# Designing a nanobody against a Mesotoga DUF3783 protein

The target is a DUF3783 domain-containing protein from Mesotoga.

Target sequence: MSEAGHKRSILLYCDRSAFERLLDLFADVSLIDCKGQENEIIGEILENGEGVRKEKTGNGEDGLCYAVFDGFSDESLGNAIDTIRHYTGREWVFATTTESNLSWRMNELLIELTEEHNYFRKARQKKVE

Starting nanobody, numbered sequentially along the chain: QVQLVESGGGLVQPGGSLRLSCAASGRLPSYFRMNWVRQPPGKGLEWVSGISGDDGDTVYADSVEGRFTIIRDNDKKMVYLQMTSLKTEDTAVYYCAKDDLGTIRALLESVSEGQGTQVTVSS

Structure prediction before any mutation:
């Protein structure tokens, strides 16, 4: 059942095999492969679905994958997060679209998410002492 | 739609202590992170502290580390900020905000709509 009558989307930044594994798991959700769209504005990616495909520019793989949710309720977010983790086995960083970040470029968001992820991981390590 | 209400602010002397409270209207799912942000007079918002919902990990801005403690009580639907060794630079309106699974930058850009609670540190 769709939420509030509007489209739900997931912007995925991960390897192609993880993207393909997820394609069959989400009904009524637009999954968008964002590899190659690092310089595109997030709101425009959502409007266009997948824009003009570009050659991969060659940013190295760090082992992190990213999923950005648009149009999900809090309840449906939890279910989606669990599904993605369970069926792909990657290390994921999750985010939602916001009024503010819709005007950001994809690479800008990925950098901020990575820095925040590392900051919390570092704080967790200190707690063990 | 969880609503958050801040309280506990006031006037305190440098070196003093205060505890801020944030009451949630409903249950906070385990994946929510909770944050405190503040707005000093005439300045923009700055992030103060955050706490993860599922593992309780805490993180602090450098300016407050060692002096402030964030606490999350899921049973009472409360988040607290225990402030000690207060400085005049801590004077600000303090806001409680849930993490919408966005970045801290996005969080800061979205929080200006709340009422907050005023903390004033002066002699």
């Amino acid at each position: 059942m769709s939420e509030a009558g509007h489209k739900r989307s997931i912007l995925l930044y991960c390897d192609r095999s993880a993207f393909e594994r997820l394609l069959d798991l989400f009904a009524d959700v637009s999954l968008i492969d964002c590899k190659g769209q690092e310089n595109e504005i997030i709101g425009e990616i959502l409007e266009n679905g997948e824009g003009v495909r570009k050659e991969k520019t060659g940013n190295g793989e760090d082992g992190l994958c990213y999923a950005v949710f648009d149009g999900f309720s809090d309840e449906s977010l939890g279910n989606a997060i669990d599904t993605i983790r369970h069926y792909t086995g990657r290390e994921w960083v999750f985010a939602t679209t916001t009024e503010s970040n819709l005007s950001w470029r994809m690479n800008e968001l990925l950098i901020e998410l990575t820095e925040e992820h590392n900051y919390f991981r570092k704080a967790r390590q200190k707690k063990v002492e | 739609q969880v609503q958050l209400v801040e309280s506990g602010g006031g006037l305190v002397q440098p070196g003093g202590s205060l505890r801020l409270s944030c009451a949630a209207s409903g249950r906070l799912p385990s994946y929510f992170r909770m944050n405190w942000v503040r707005q000093p007079p005439g300045k923009g918002l700055e992030w103060v502290s955050g706490i993860s919902g599922d593992d309780g990990d805490t993180v602090y801005a450098d300016s407050v580390e060692g002096r402030f403690t964030i606490i999350r009580d899921n049973d009472k639907k409360m988040v607290y900020l225990q402030m000690t060794s207060l400085k005049t630079e801590d004077t600000a309106v303090y806001y409680c905000a849930k993490d919408d699974l966005g970045t801290i930058r996005a969080l800061l850009e979205s929080v200006s709509e709340g009422q907050g609670t005023q903390v004033t540190v002066s002699s």

All structures and outcomes here are computed rather than measured, so read every effect on binding as a prediction.

## 1. S52F and D57A

Together, these mutations in the binder's CDR2 are predicted to strengthen binding. Ser52 has no stable partner, whereas Phe52 rests against Phe120 and Arg124 on a target helix. Ala57 gives up the aspartate's salt bridges to target Arg124 and Lys127. Aromatic packing may outweigh the lost charge pairs, though the two effects cannot be separated. This mutant becomes the template, the design on which further mutations are made.

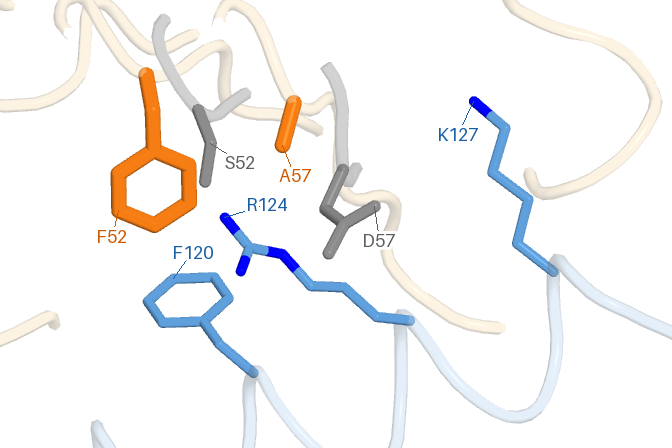
S52F and D57A beside target Phe120, Arg124 and Lys127, with old side chains gray, new ones orange and target residues blue. These views use one predicted model apiece and draw its polar contacts as dashes; the discussion ignores those that don't recur across predictions.

## 2. D55T and G102I

Predicted affinity stays about level. In CDR2, position 55 trades a glancing contact with target Arg124 for one with Lys127. In CDR3, Gly102 only grazes the target, while Ile102 packs against its loop residue Thr98, and binder Leu101 gains a backbone hydrogen bond to target Thr96. The added contacts bring no evident benefit, and the template is unchanged.

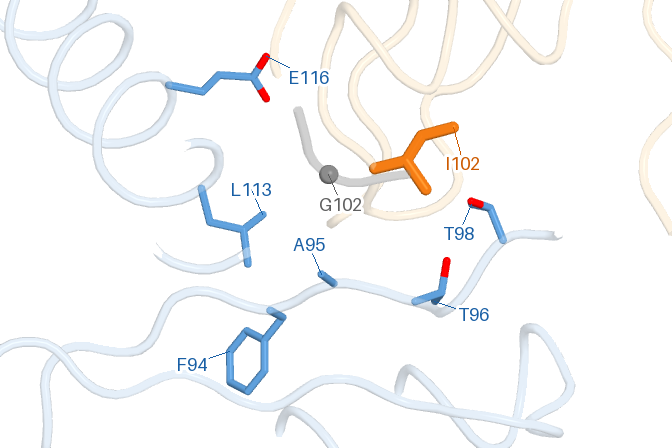
G102I among target Phe94, Ala95, Thr96, Thr98, Leu113 and Glu116.

## 3. Y31N and T103I

This mutant ranks worse than the template and is dropped. In the template, CDR1 residue Tyr31 lies against target Ile81 and Phe94, and CDR3 residue Thr103 against Glu112 and Leu113. The mutant cannot be placed reliably on the target, so its contacts are unknown. A small polar asparagine may suit the hydrophobic patch poorly, or isoleucine may crowd its neighbors.

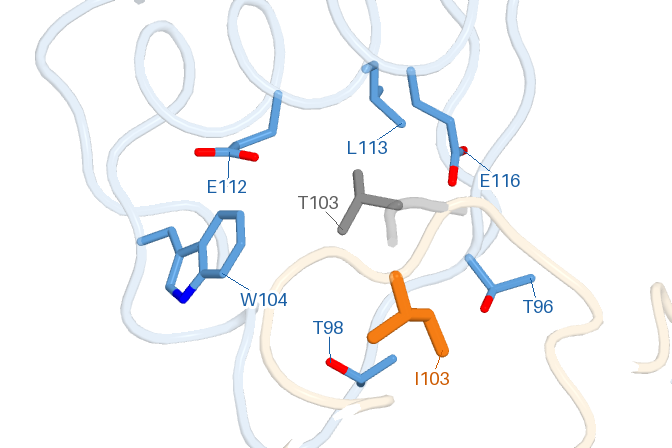
T103I overlaid on the template's pose, near target Trp104, Glu112, Leu113 and Glu116.

## 4. S30A and R105G

The pair is predicted to be harmful. Binder Ser30 only brushes target Asp74, but Arg105 in CDR3 packs against Glu112 and forms a salt bridge with it. Glycine can supply neither interaction and may loosen the loop. This remains an inference, because the mutant's binding geometry is again uncertain. The template stays.

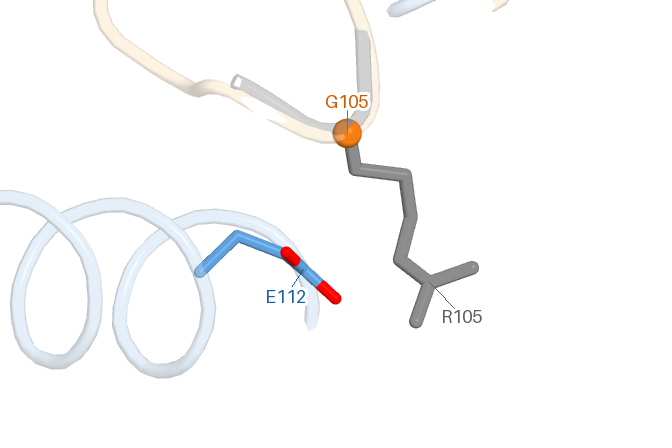
R105G superimposed on the template's pose, beside target Glu112.

## 5. D100Q and A106E

Predicted affinity rises with these CDR3 mutations. Position 100 keeps its hydrogen bond to target Thr96, which is made through the backbone. Ala106 has no lasting contact, whereas Glu106 hydrogen-bonds to target Thr98 and Asn101 and packs against both, as well as Trp104. Its greater reach and hydrogen-bond-accepting carboxylate plausibly suit this polar site. Elsewhere, binder Tyr60 gains a backbone hydrogen bond to target Tyr119. Both mutations enter the template.

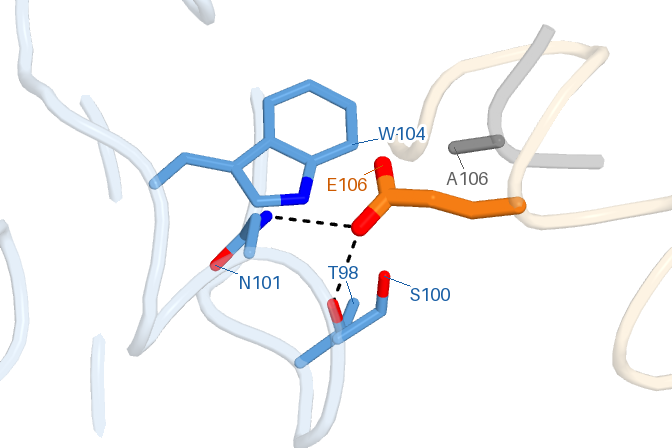
A106E beside target Thr98, Ser100, Asn101 and Trp104.

## 6. V59Y and Q100N

These mutations are predicted to be harmless but no real help. Just past CDR2, Tyr59 keeps valine's contacts with target Phe120 and Ala123 and adds packing and a hydrogen bond with Arg124. Asn100 adds a hydrogen bond to target Asp74. However, binder Asp54, Glu65 and Lys98 lose their salt bridges to target Arg124, Lys126 and Asp74, respectively. Gains and losses may cancel, and neither mutation is kept.

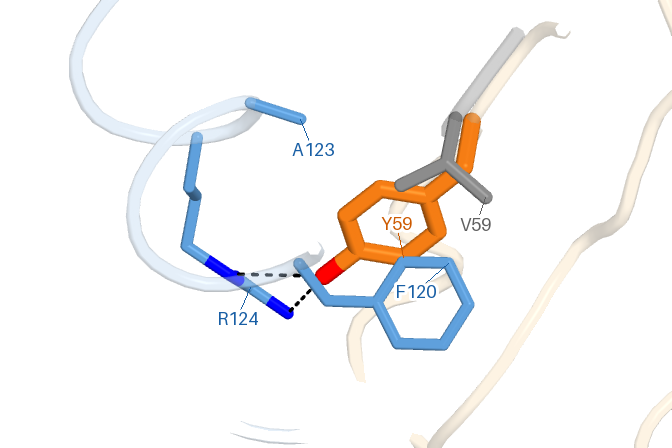
V59Y beside target Phe120, Ala123 and Arg124.

## 7. A57D and Q100D

Restoring the two original aspartates is predicted to weaken binding. Asp57 recovers its salt bridges to target Arg124 and Lys127, but binder Asp54 loses its own to Arg124, suggesting that the nearby carboxylates compete. Asp100 retains the backbone bond to target Thr96, so its contacts reveal no penalty. Restored salt bridges do not guarantee a better design, and the template keeps Ala57 and Gln100.

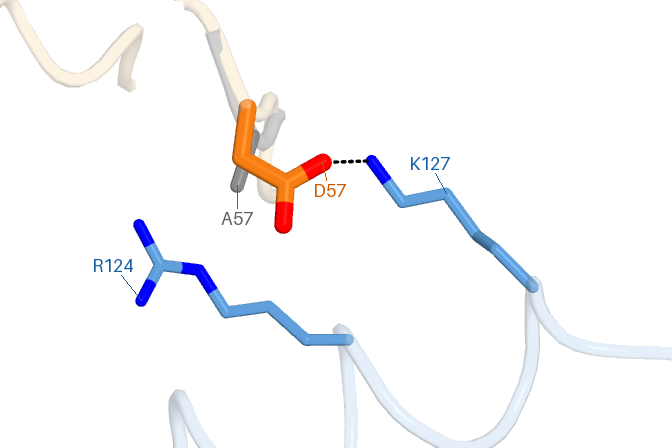
A57D beside target Arg124 and Lys127.

## 8. I104Y and E106Y

With two tyrosines introduced into CDR3, predicted affinity falls. Tyr104 makes the same contacts as isoleucine, packing against target Glu116 and Phe120 with a backbone hydrogen bond to Glu116. Tyr106 leaves target Thr98, Asn101 and Trp104 and lies against Glu112 instead. Losing the glutamate's hydrogen bonds is a plausible cause, although binder Tyr60 and Leu101 also lose backbone bonds to the target. The mutant is set aside.

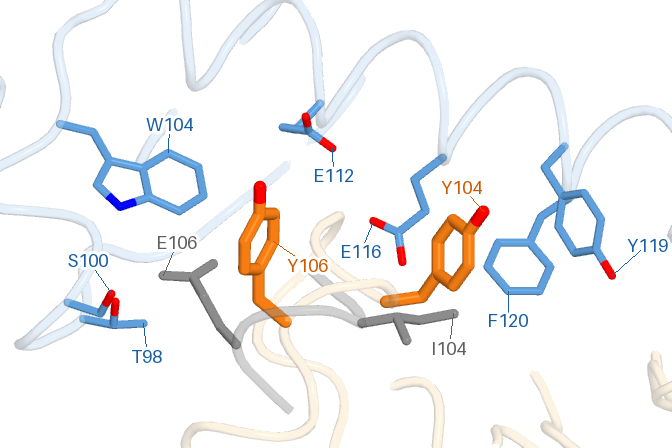
I104Y and E106Y among target Thr98, Trp104, Glu112, Glu116 and Phe120.

## 9. P29L and E106G

The mutant ranks worse, leaving the template in place. In CDR1, Pro29 has no regular target partner, and leucine merely skims Asp74 and Glu75. Gly106 loses all of the glutamate's contacts with target Thr98, Asn101 and Trp104. Since both a large and a tiny replacement accompany a predicted loss, this site probably rewards specific hydrogen bonds more than bulk.

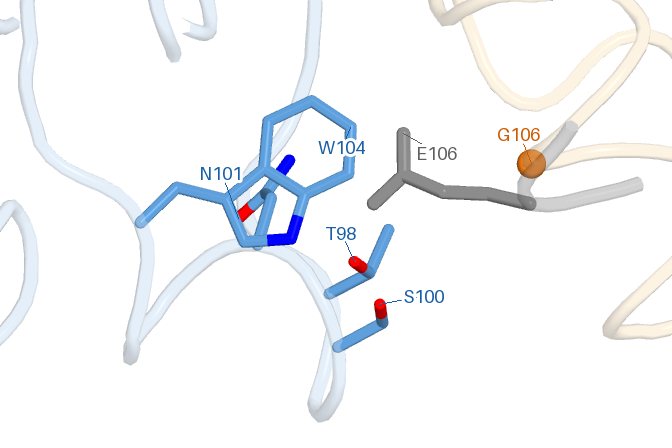
E106G beside target Thr98, Ser100, Asn101 and Trp104.

## 10. Y31L and T58M

Predicted affinity rises sharply. Tyr31 contacts Gly78 and Ile81 on a target helix, while Leu31 meets Leu77 and Ile81, a good chemical match for an aliphatic side chain. Binder Gln100 also gains packing with Leu77 and a hydrogen bond to Asp74, although binder Lys98 loses its salt bridge there. Position 58 has only marginal target contact as either threonine or methionine. The contacts suggest a better fit around Leu77, but no mutant isolates either mutation. Both join the template.

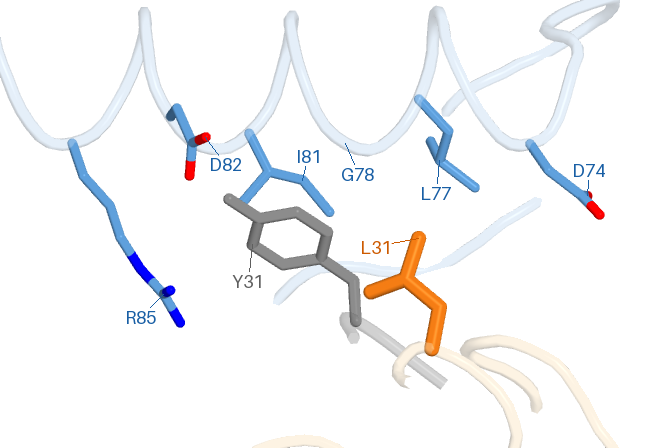
Y31L beside target Asp74, Leu77, Gly78 and Ile81.

## 11. L31M and E106S

This combination is predicted to weaken binding greatly. Met31 touches target Gly78 in place of Leu77 and Ile81, and binder Gln100 loses its hold on Asp74 and Leu77. Ser106 only grazes target Thr98 and Ser100. Although polar, serine is probably too short to reproduce the glutamate's hydrogen bonds. Two separate patches are disturbed at once, and neither mutation is retained.

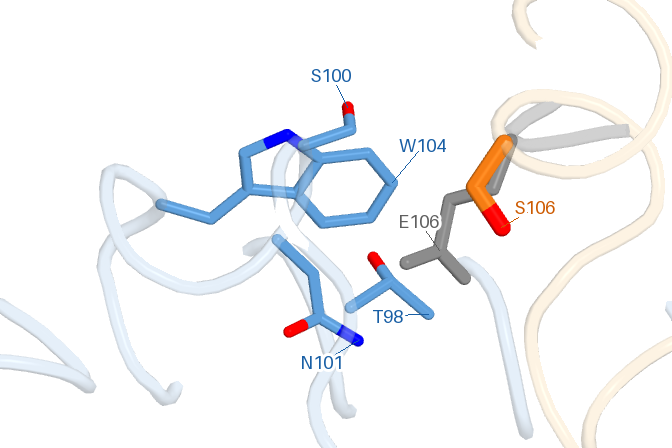
E106S beside target Thr98, Ser100, Asn101 and Trp104.

## 12. R33M and L101F

The mutations are predicted to be harmful and are not kept. In CDR1, Met33 packs against target Phe120, which arginine hardly reaches. In CDR3, Phe101 preserves contact with target Leu77 and Thr96, including the backbone bond, but loses leucine's packing against strand residues Phe94 and Ala95. Binder Gln100 again parts from Asp74 and Leu77. A flat, rigid ring may fit this hydrophobic site less well than branched leucine.

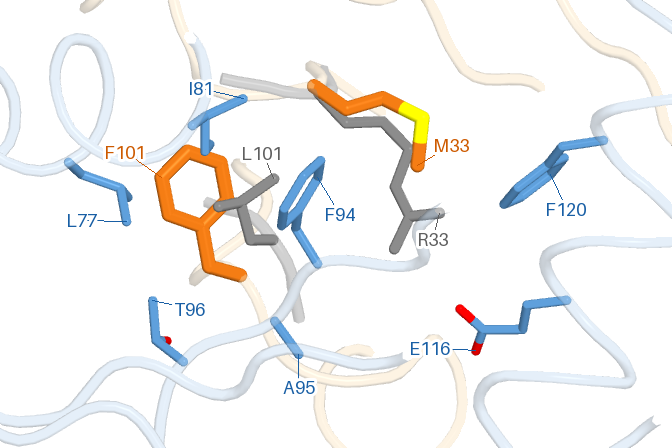
R33M and L101F with target Leu77, Phe94, Ala95, Thr96 and Phe120.

## 13. T103S and I104L

This pair of conservative CDR3 mutations ranks far worse. Position 103 makes only light contacts before and after, though serine no longer reaches target Leu109. Leu104 keeps its packing and backbone bond with target Glu116 but loses Phe120. Binder Tyr60 loses its bond to Tyr119, and Gln100 its contacts with Asp74 and Leu77. The local changes seem small for such an outcome, so altered branching may shift the whole loop. The template stands.

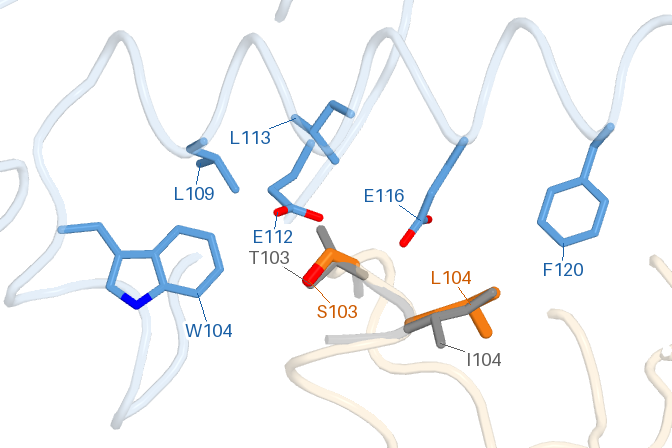
T103S and I104L among target Trp104, Leu109, Leu113, Glu116 and Phe120.

## 14. L31I and R105L

Predicted affinity falls steeply. Ile31 keeps target Leu77 but exchanges Ile81 for Gly78, and binder Gln100 loses Asp74 and Leu77. Leu105 still lies against target Trp104 but cannot replace the salt bridges that the template's arginine makes with Glu108 and Glu112. Together with mutant 4, this suggests that the acidic helix favors a positive partner. Neither mutation is carried forward.

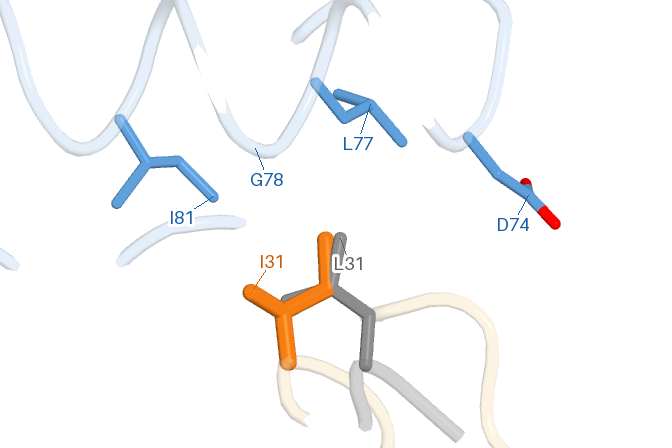
L31I beside target Asp74, Leu77, Gly78 and Ile81.

## 15. R33A and F52L

These mutations are predicted to be very harmful, and the template is retained. Ala33 loses arginine's faint contacts with target Glu116 and Phe120. Leu52 still meets Phe120 but no longer covers Arg124, which also loses its packing with binder Ala57. An aromatic face can interact favorably with arginine in a way leucine cannot, which may explain part of the loss. Arg33 could also support the binder's loops indirectly, since Gln100 loses target Leu77 and Leu101 loses Phe94.

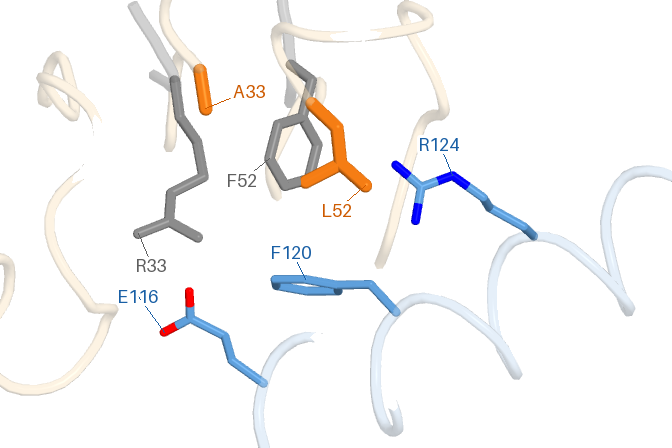
R33A and F52L beside target Glu116, Phe120 and Arg124.

## The final design and what the target favors

The best design is mutant 10, which carries Y31L, S52F, D57A, T58M, D100Q and A106E. It ranks far better than the start, and its interface is predicted with moderate confidence.

Final sequence: QVQLVESGGGLVQPGGSLRLSCAASGRLPSLFRMNWVRQPPGKGLEWVSGIFGDDGAMVYADSVEGRFTIIRDNDKKMVYLQMTSLKTEDTAVYYCAKDQLGTIRELLESVSEGQGTQVTVSS

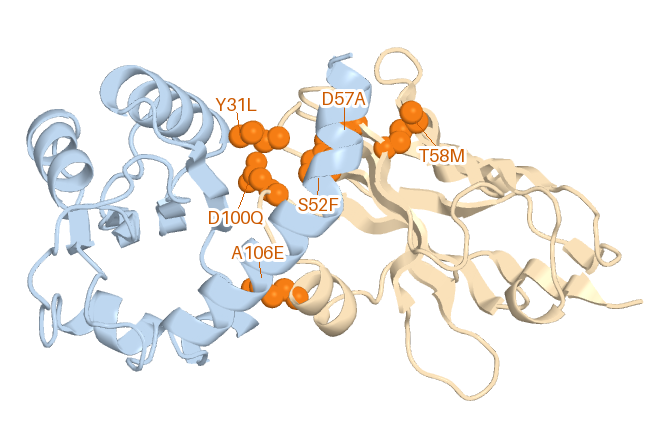
The final complex, with the target pale blue, the binder pale orange and side chains that differ from the start as orange spheres.

Because mutations come in pairs, preferences at single positions are inferred. Around target Leu77, Ile81 and Phe94, the predictions favor leucines at binder positions 31 and 101, with Gln100 reaching Asp74 and Leu77 and the CDR3 backbone bonding to Thr96. Along target Glu116, Phe120 and Arg124, they favor an aromatic Phe52, a beta-branched Ile104 and a small, neutral Ala57, leaving binder Asp54 and Asp55 to pair with Arg124. The polar sites favor long, charged binder side chains: Arg105 for target Glu108 and Glu112, and Glu106 for Thr98 and Asn101.

The predictions argue against removing the charge at binder position 105, shortening or enlarging Glu106, and restoring aspartates at 57 and 100 together. They also suggest keeping Arg33 and Thr103 despite their light contacts. Hydrophobic residues should not be treated as interchangeable: at binder positions 31, 52, 101 and 104, the predictions appear to favor a particular shape as well as a nonpolar surface.